The target is MORN repeat-containing protein 2, from Eumetazoa.

Target sequence: MPAPPVLKGVYIFPNGDRYDGEYVMIDGNLQRNGYGTHTTPDGHRYEGQWIADRMLGKGCLTHPSGASYDGEFMDNKFHGRGKYSWPDGSYVMCNFNDNLLNGQGTYVDPRGQAWVGNFNKLQANNLRFVLNMKT

Starting minibinder: SNDFYDYLKKGPFFAQINLGIFFVDMAILKLLLENPEKANVDFDEVEETLELFKKLLDKYPDEEFKKAYEELKKEFDKKIQ

In silico complex, binder last:
Amino acid sequence: MPAPPVLKGVYIFPNGDRYDGEYVMIDGNLQRNGYGTHTTPDGHRYEGQWIADRMLGKGCLTHPSGASYDGEFMDNKFHGRGKYSWPDGSYVMCNFNDNLLNGQGTYVDPRGQAWVGNFNKLQANNLRFVLNMKT
Amino acid sequence: SNDFYDYLKKGPFFAQINLGIFFVDMAILKLLLENPEKANVDFDEVEETLELFKKLLDKYPDEEFKKAYEELKKEFDKKIQ
């Protein structure tokens, strides 16, 4: 079973997007596969693992607003353990499923105030305010 | 053409990125709106954000995004009465 050779380099898409990393050529088409960085002219950036042109495995996605997600991906979606951060220094650490918060997690606001509990999509249950004084 | 650019122009890459970011933003914003004494909520910024979410929902329809938006909009409307 021959596997296509893994290549590495820079590709500039017609829309101005840029990929720098590992890829394979399948029937004349570039397919991102391995470790690489994809950027867009409007400021999206993903650096991490790719399988079959999809974000899958560990990676970091940065949005033009400055928000970022650092964690696990599956099929181009937040999935598994991750940390989502806002430019004001606030963040949430949680498990994700299909882009949605799912399970035990912590939200920390810009002032360092922590909210610990169980997240399910847009609901938070048993959330406890925790004063974060020790760090 | 079969190139990856045509795939991107159909919007699945940008739609997936934007949906993931906005779902998280929506979840946290709802938490903050439900606890206004402990949050420093700028309701004008929230209103602008909701308008942006509505535009994205119109462009990239998604049932979970729609439910999230409607729940958040309802909570916001209660707070500004």

All structures and binding outcomes here are computed predictions, not measurements.

## Trial 1: Positions 13 and 28

The baseline, the best design so far, is initially the starting binder. Its loop residue F13 touches target H38, W50 and M55, and I28 in helix 2 touches target W86 and Y107. Do F13→A and I28→A together increase, decrease or preserve predicted binding?

It is about unchanged, so the baseline stays. A13 meets target N76, A28 retains target W86, and binder L31 picks up target Y107. That last contact may offer some compensation, but the contacts do not fully explain why losing so much bulk is tolerated.

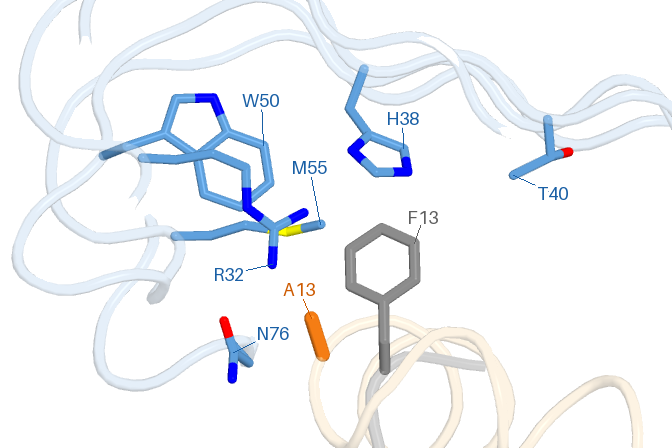
F13→A near target H38, W50, M55 and N76, with the old side chain gray, the new one orange and target residues blue. Dashes in these pictures mark polar contacts in a single prediction; the text follows the consensus of the predictions, so the two can differ.

## Trial 2: Position 68

Binder A68, in helix 4, rests against target L122. Say we introduce A68→P: is a gain, a loss or no real change predicted?

A loss, and the substitution is dropped. The variant cannot be placed reliably on the target. Proline lacks the backbone NH needed for helical hydrogen bonding, so it probably distorts helix 4.

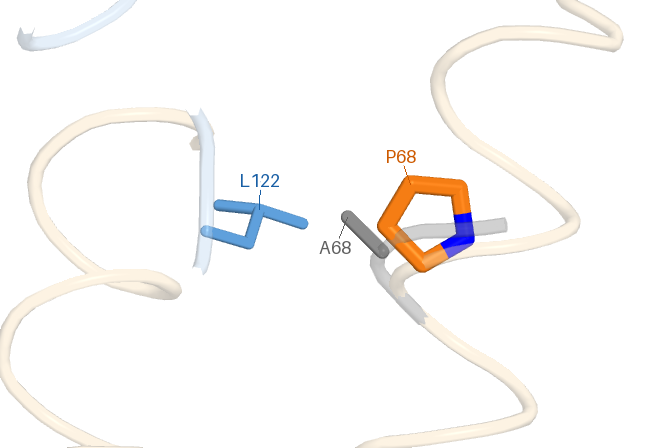
A68→P beside target L122.

## Trial 3: Position 30

Binder K30, in helix 2, only grazes target L122 and Q123. How does K30→I compare with the baseline on predicted binding?

Roughly level, so K30 stays. I30 settles against target L122, and binder L31 reaches target Y107. Pairing isoleucine with leucine is chemically reasonable, but this peripheral contact seems to add little.

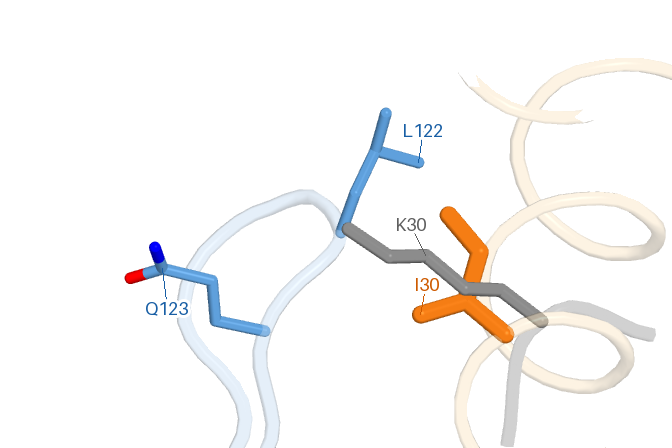
K30→I with target L122 and Q123.

## Trial 4: Position 4

Binder F4, in helix 1, lies against target F13, R32 and D53. What happens to predicted affinity with F4→L?

It holds steady, and the baseline stands. L4 makes no consistent target contact, while the backbone of binder A39 gains a hydrogen bond to target R111. The ring's contacts appear dispensable.

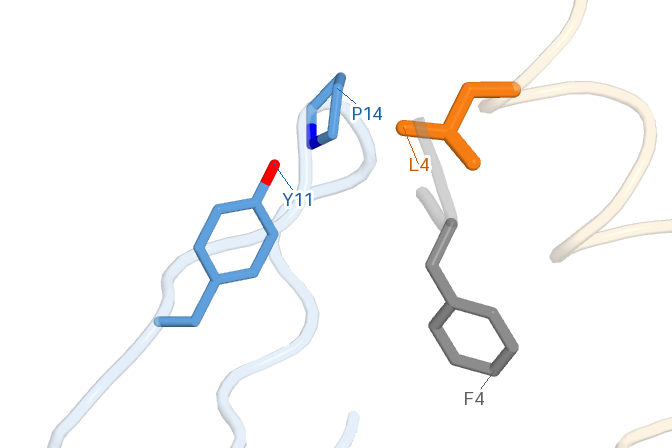
F4→L with target Y11 and P14, the old binder laid onto the new pose.

## Trial 5: Position 14

Binder F14, in a loop, touches target T40 and H44. Is predicted binding increased, decreased or unchanged by F14→L?

Essentially unchanged, so F14 remains. Leucine touches the same residues, suggesting that hydrophobic bulk serves here without an aromatic ring.

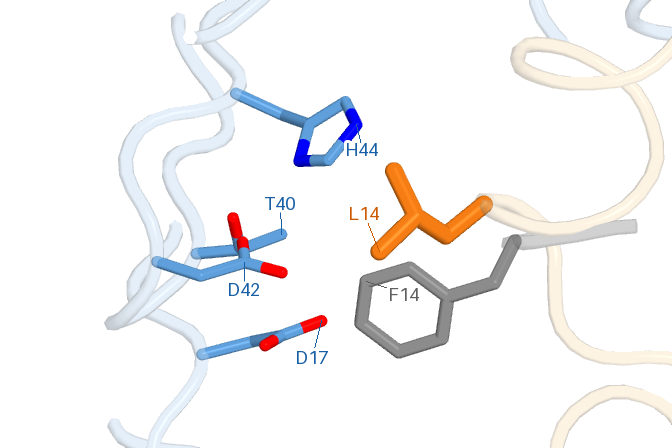
F14→L near target T40 and H44.

## Trial 6: Position 31

Binder L31, in helix 2, nestles against target W115 and L127. Suppose we make L31→K: should we expect a gain, a loss or little change?

A large predicted loss, and the variant is discarded. No dependable binding arrangement emerges. Lysine would bring a charge into a hydrophobic patch, where giving up its surrounding water is probably too costly.

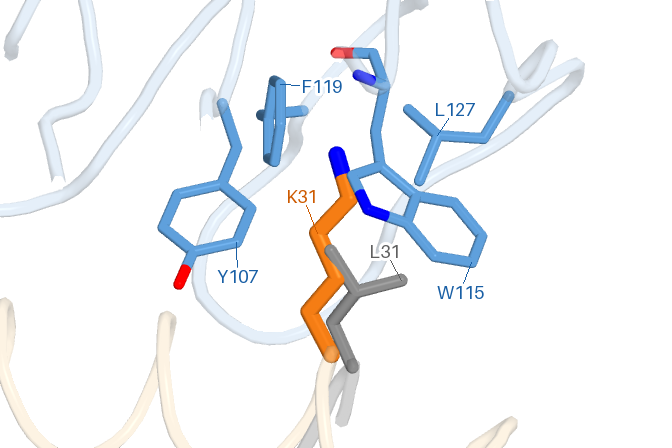
L31→K near target Y107, W115, F119 and L127, the variant laid onto the earlier design's pose.

## Trial 7: Positions 30 and 31

Binder K30 skims target L122 and Q123, while L31 contacts target W115 and L127. Where does a variant with K30→R and L31→N stand against the baseline?

Far behind in predicted binding, so neither is kept. Its position on the target is uncertain. Polar asparagine at 31 is the likelier cause, given the lysine result, but the effects cannot be separated.

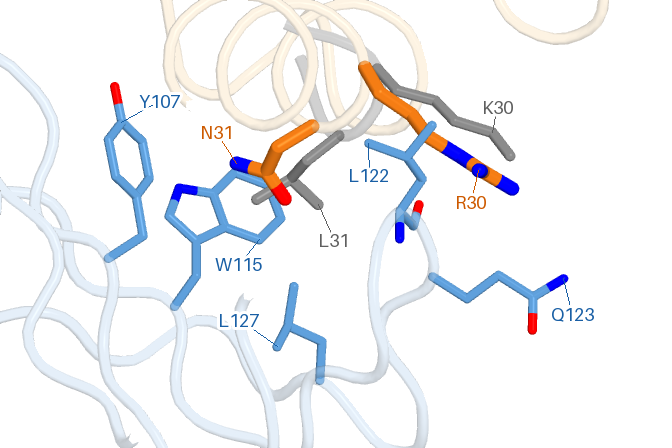
L31→N and K30→R near target W115, L122, Q123 and L127, the variant laid onto the earlier design's pose.

## Trial 8: Positions 16 and 19

In binder helix 2, Q16 touches target K77 and L19 brushes target N99. How does predicted affinity respond to Q16→D with L19→R?

It hardly moves, and the baseline stays. D16 makes a backbone hydrogen bond with target N99, and R19 finds no lasting partner. These positions may be exposed enough to accept charges.

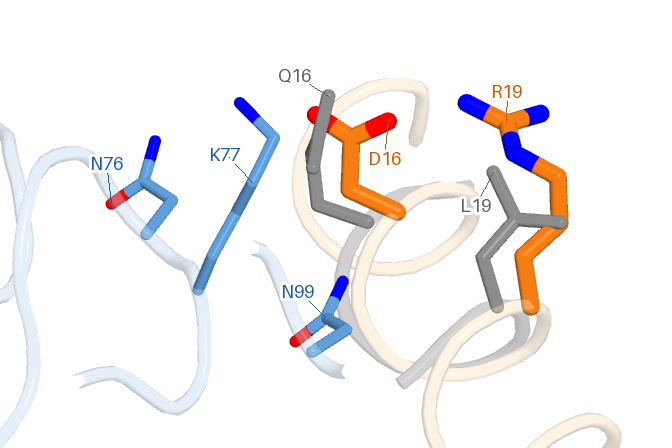
Q16→D and L19→R near target N76, K77 and N99.

## Trial 9: Position 32

Binder L32, in helix 2, has only marginal contact with target Y107. Does L32→V raise, lower or preserve predicted binding?

It lowers it, and L32 is retained. The modelled complex becomes unreliable. So faint a contact does not explain this; valine, shorter and less suited to helices, may unsettle the binder itself.

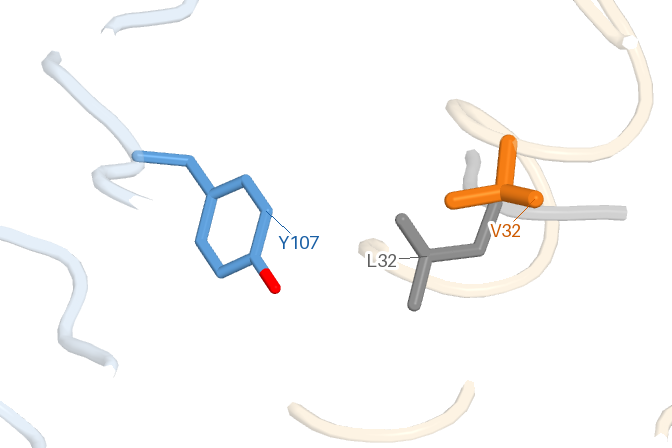
L32→V beside target Y107.

## Trial 10: Position 23

Binder F23, in helix 2, leans on target L100. If we make F23→L, is the prediction a gain, a loss or no real change?

No real change, so F23 stays. L23 keeps the contact with target L100, which apparently accepts either hydrophobic partner.

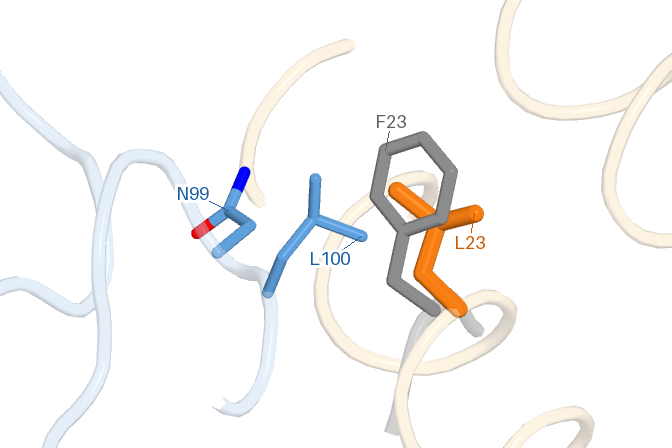
F23→L with target N99 and L100.

## Trial 11: Positions 10 and 25

Binder K10, in a loop, has no regular target contact. D25, in helix 2, hydrogen-bonds to target Y84 and W86 and lies against the latter. How does K10→G with D25→N compare with the baseline?

It comes out ahead in predicted binding and becomes the baseline. G10 also lacks a regular partner. N25 keeps its contact and hydrogen bond with target W86, while binder I28 gains target F119 and L31 gains target Y107. A neutral amide may be easier to bury among aromatic rings than a carboxylate, or glycine may relax the loop. Neither substitution can be credited alone.

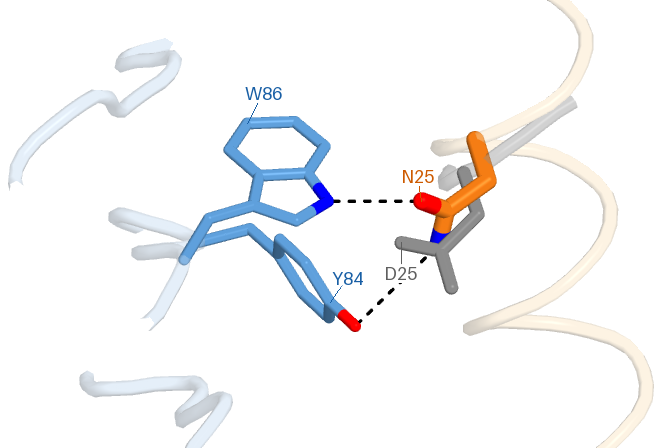
D25→N with target Y84 and W86.

## Trial 12: Position 31

Binder L31 now touches target Y107, W115 and L127. What does L31→M do to predicted affinity?

It rises, and M31 joins the baseline. Methionine keeps those partners and extends to target F119 and A124, while binder K30 gains a hydrogen bond to target Q123. A longer, flexible side chain probably fills this patch better while supplying the nonpolar character that lysine and asparagine lack.

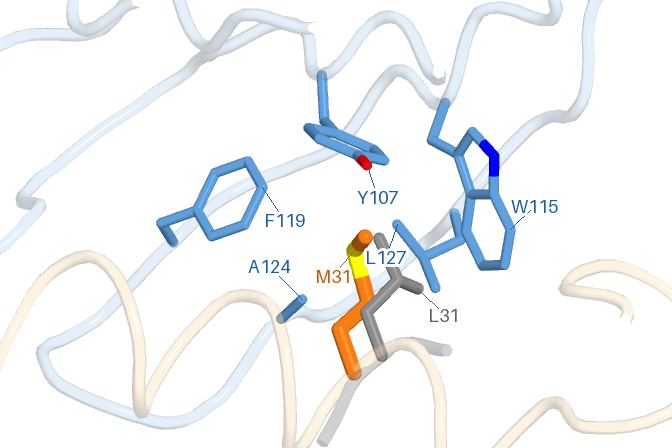
L31→M among target Y107, W115, F119, A124 and L127.

## Trial 13: Position 40

Binder N40, in a loop, rests against target R111. Is predicted binding increased, decreased or unchanged by N40→G?

Decreased, so N40 stays. Glycine scarcely reaches target R111. Binder K30 also loses its bond to target Q123, and K38 loses target F129. Removing the side chain may loosen the loop and shift nearby contacts.

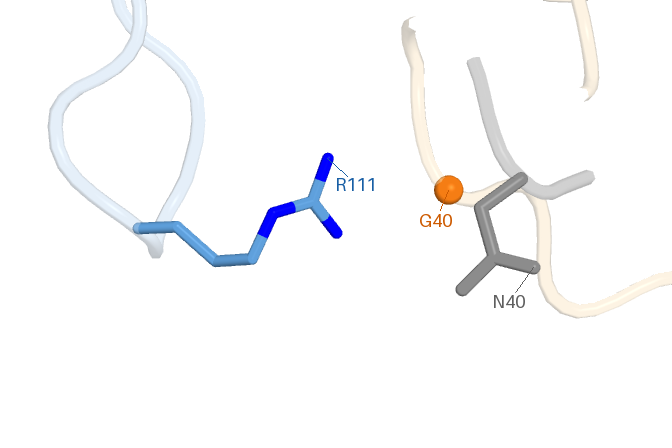
N40→G beside target R111.

## Trial 14: Position 38

Binder K38, in the same loop, lies along target W115 and F129. Say we introduce K38→M: gain, loss or no real change in predicted binding?

A large gain, giving a new baseline. M38 contacts target Y107 and W115, the patch that binder M31 also occupies. Elsewhere, binder M26 meets target L122, and E64 touches target L100 and forms a salt bridge with target K121. Methionine offers a long side chain without lysine's charge, which likely suits these aromatic rings.

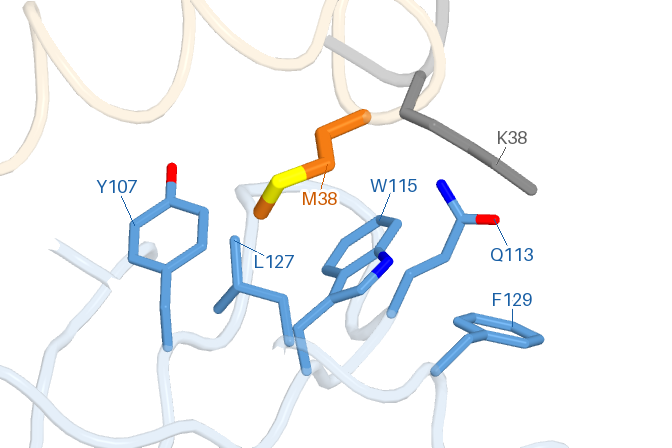
K38→M near target Y107, W115 and F129.

## Trial 15: Position 38

Binder M38 sits against target Y107 and W115. How does M38→N measure up to the baseline?

Its predicted binding falls far behind, so M38 remains. N38 touches target W115 and F129, as lysine did, and misses target Y107. Removing the charge is apparently not enough: the site seems to need nonpolar reach.

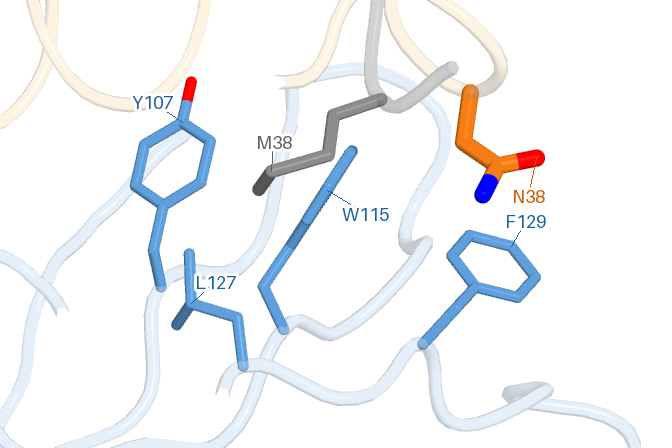
M38→N near target Y107, W115 and F129.

## Trial 16: Position 72

Binder L72, in helix 4, lightly brushes target L122. How does predicted affinity change with L72→V?

It falls, and the substitution is set aside. V72 has no persistent target contact. Binder M26 also loses target L122, K30 its bond to target Q123, and E64 its contact with target L100. Leucine may help hold helices 2 and 4 in position.

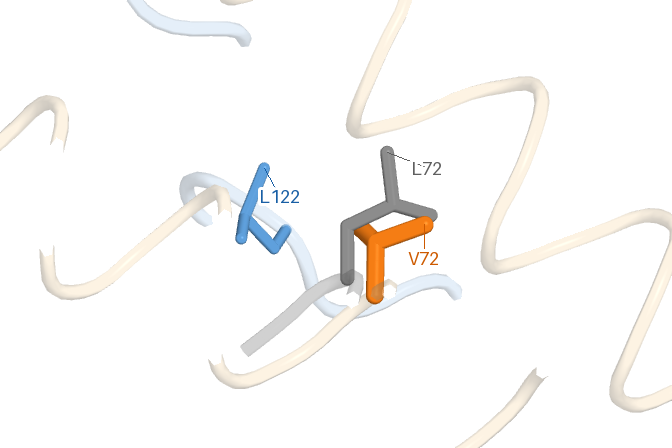
L72→V near target L122.

## Trial 17: Position 30

Binder K30 now touches target L122 and hydrogen-bonds to target Q123. Does K30→L increase, decrease or preserve predicted binding?

It decreases it, so K30 stays. L30 keeps target L122 but cannot make the side-chain hydrogen bond, although binder E71 gains one to target Q123. Binder M26 also loses target L122. Isoleucine may have been tolerated earlier because lysine had not yet formed its bond.

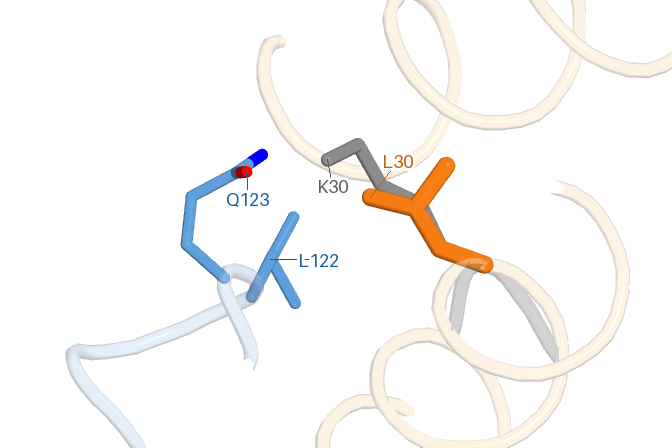
K30→L with target L122 and Q123.

## What the target wants

The best design comes from trial 14 and carries K10→G, D25→N, L31→M and K38→M. Its predicted binding is far better than the starting binder's, and its interface is modelled with confidence.

Final sequence: SNDFYDYLKGGPFFAQINLGIFFVNMAILKMLLENPEMANVDFDEVEETLELFKKLLDKYPDEEFKKAYEELKKEFDKKIQ

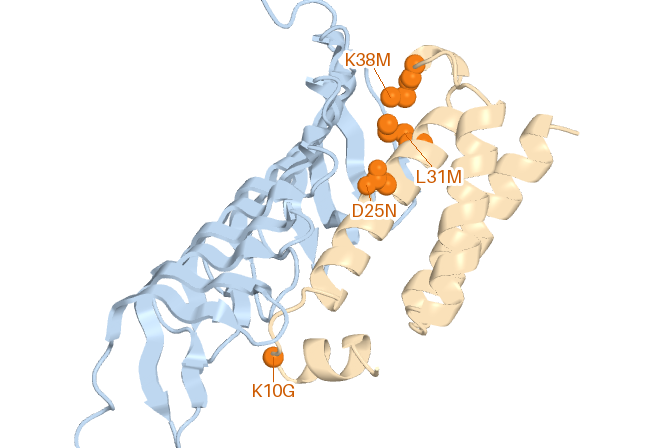
The final complex, with the target pale blue, the binder pale orange and side chains that differ from the start as orange spheres.

The predictions favor long, flexible, nonpolar side chains at binder positions 31 and 38, against the target patch around Y107 and W115. Methionine does best among the residues tried at both.

Helix 2 carries much of the remaining interface. Binder I17, I21 and V24, none varied here, cover a hydrophobic stretch including target M55, L61, F78, Y84 and F96. In the final model, binder N25 hydrogen-bonds to target Y84 and W86, and G10 makes a backbone hydrogen bond with target R32, though their benefit is seen only as a pair. Binder positions 14 and 23 accept either phenylalanine or leucine.

At the edges, the predictions favor keeping binder K30 for its bond to target Q123 and N40 in the loop. They disfavor charged or short polar residues at 31 and 38, proline at 68, and valine at 32 or 72, where leucine seems to matter despite little direct contact.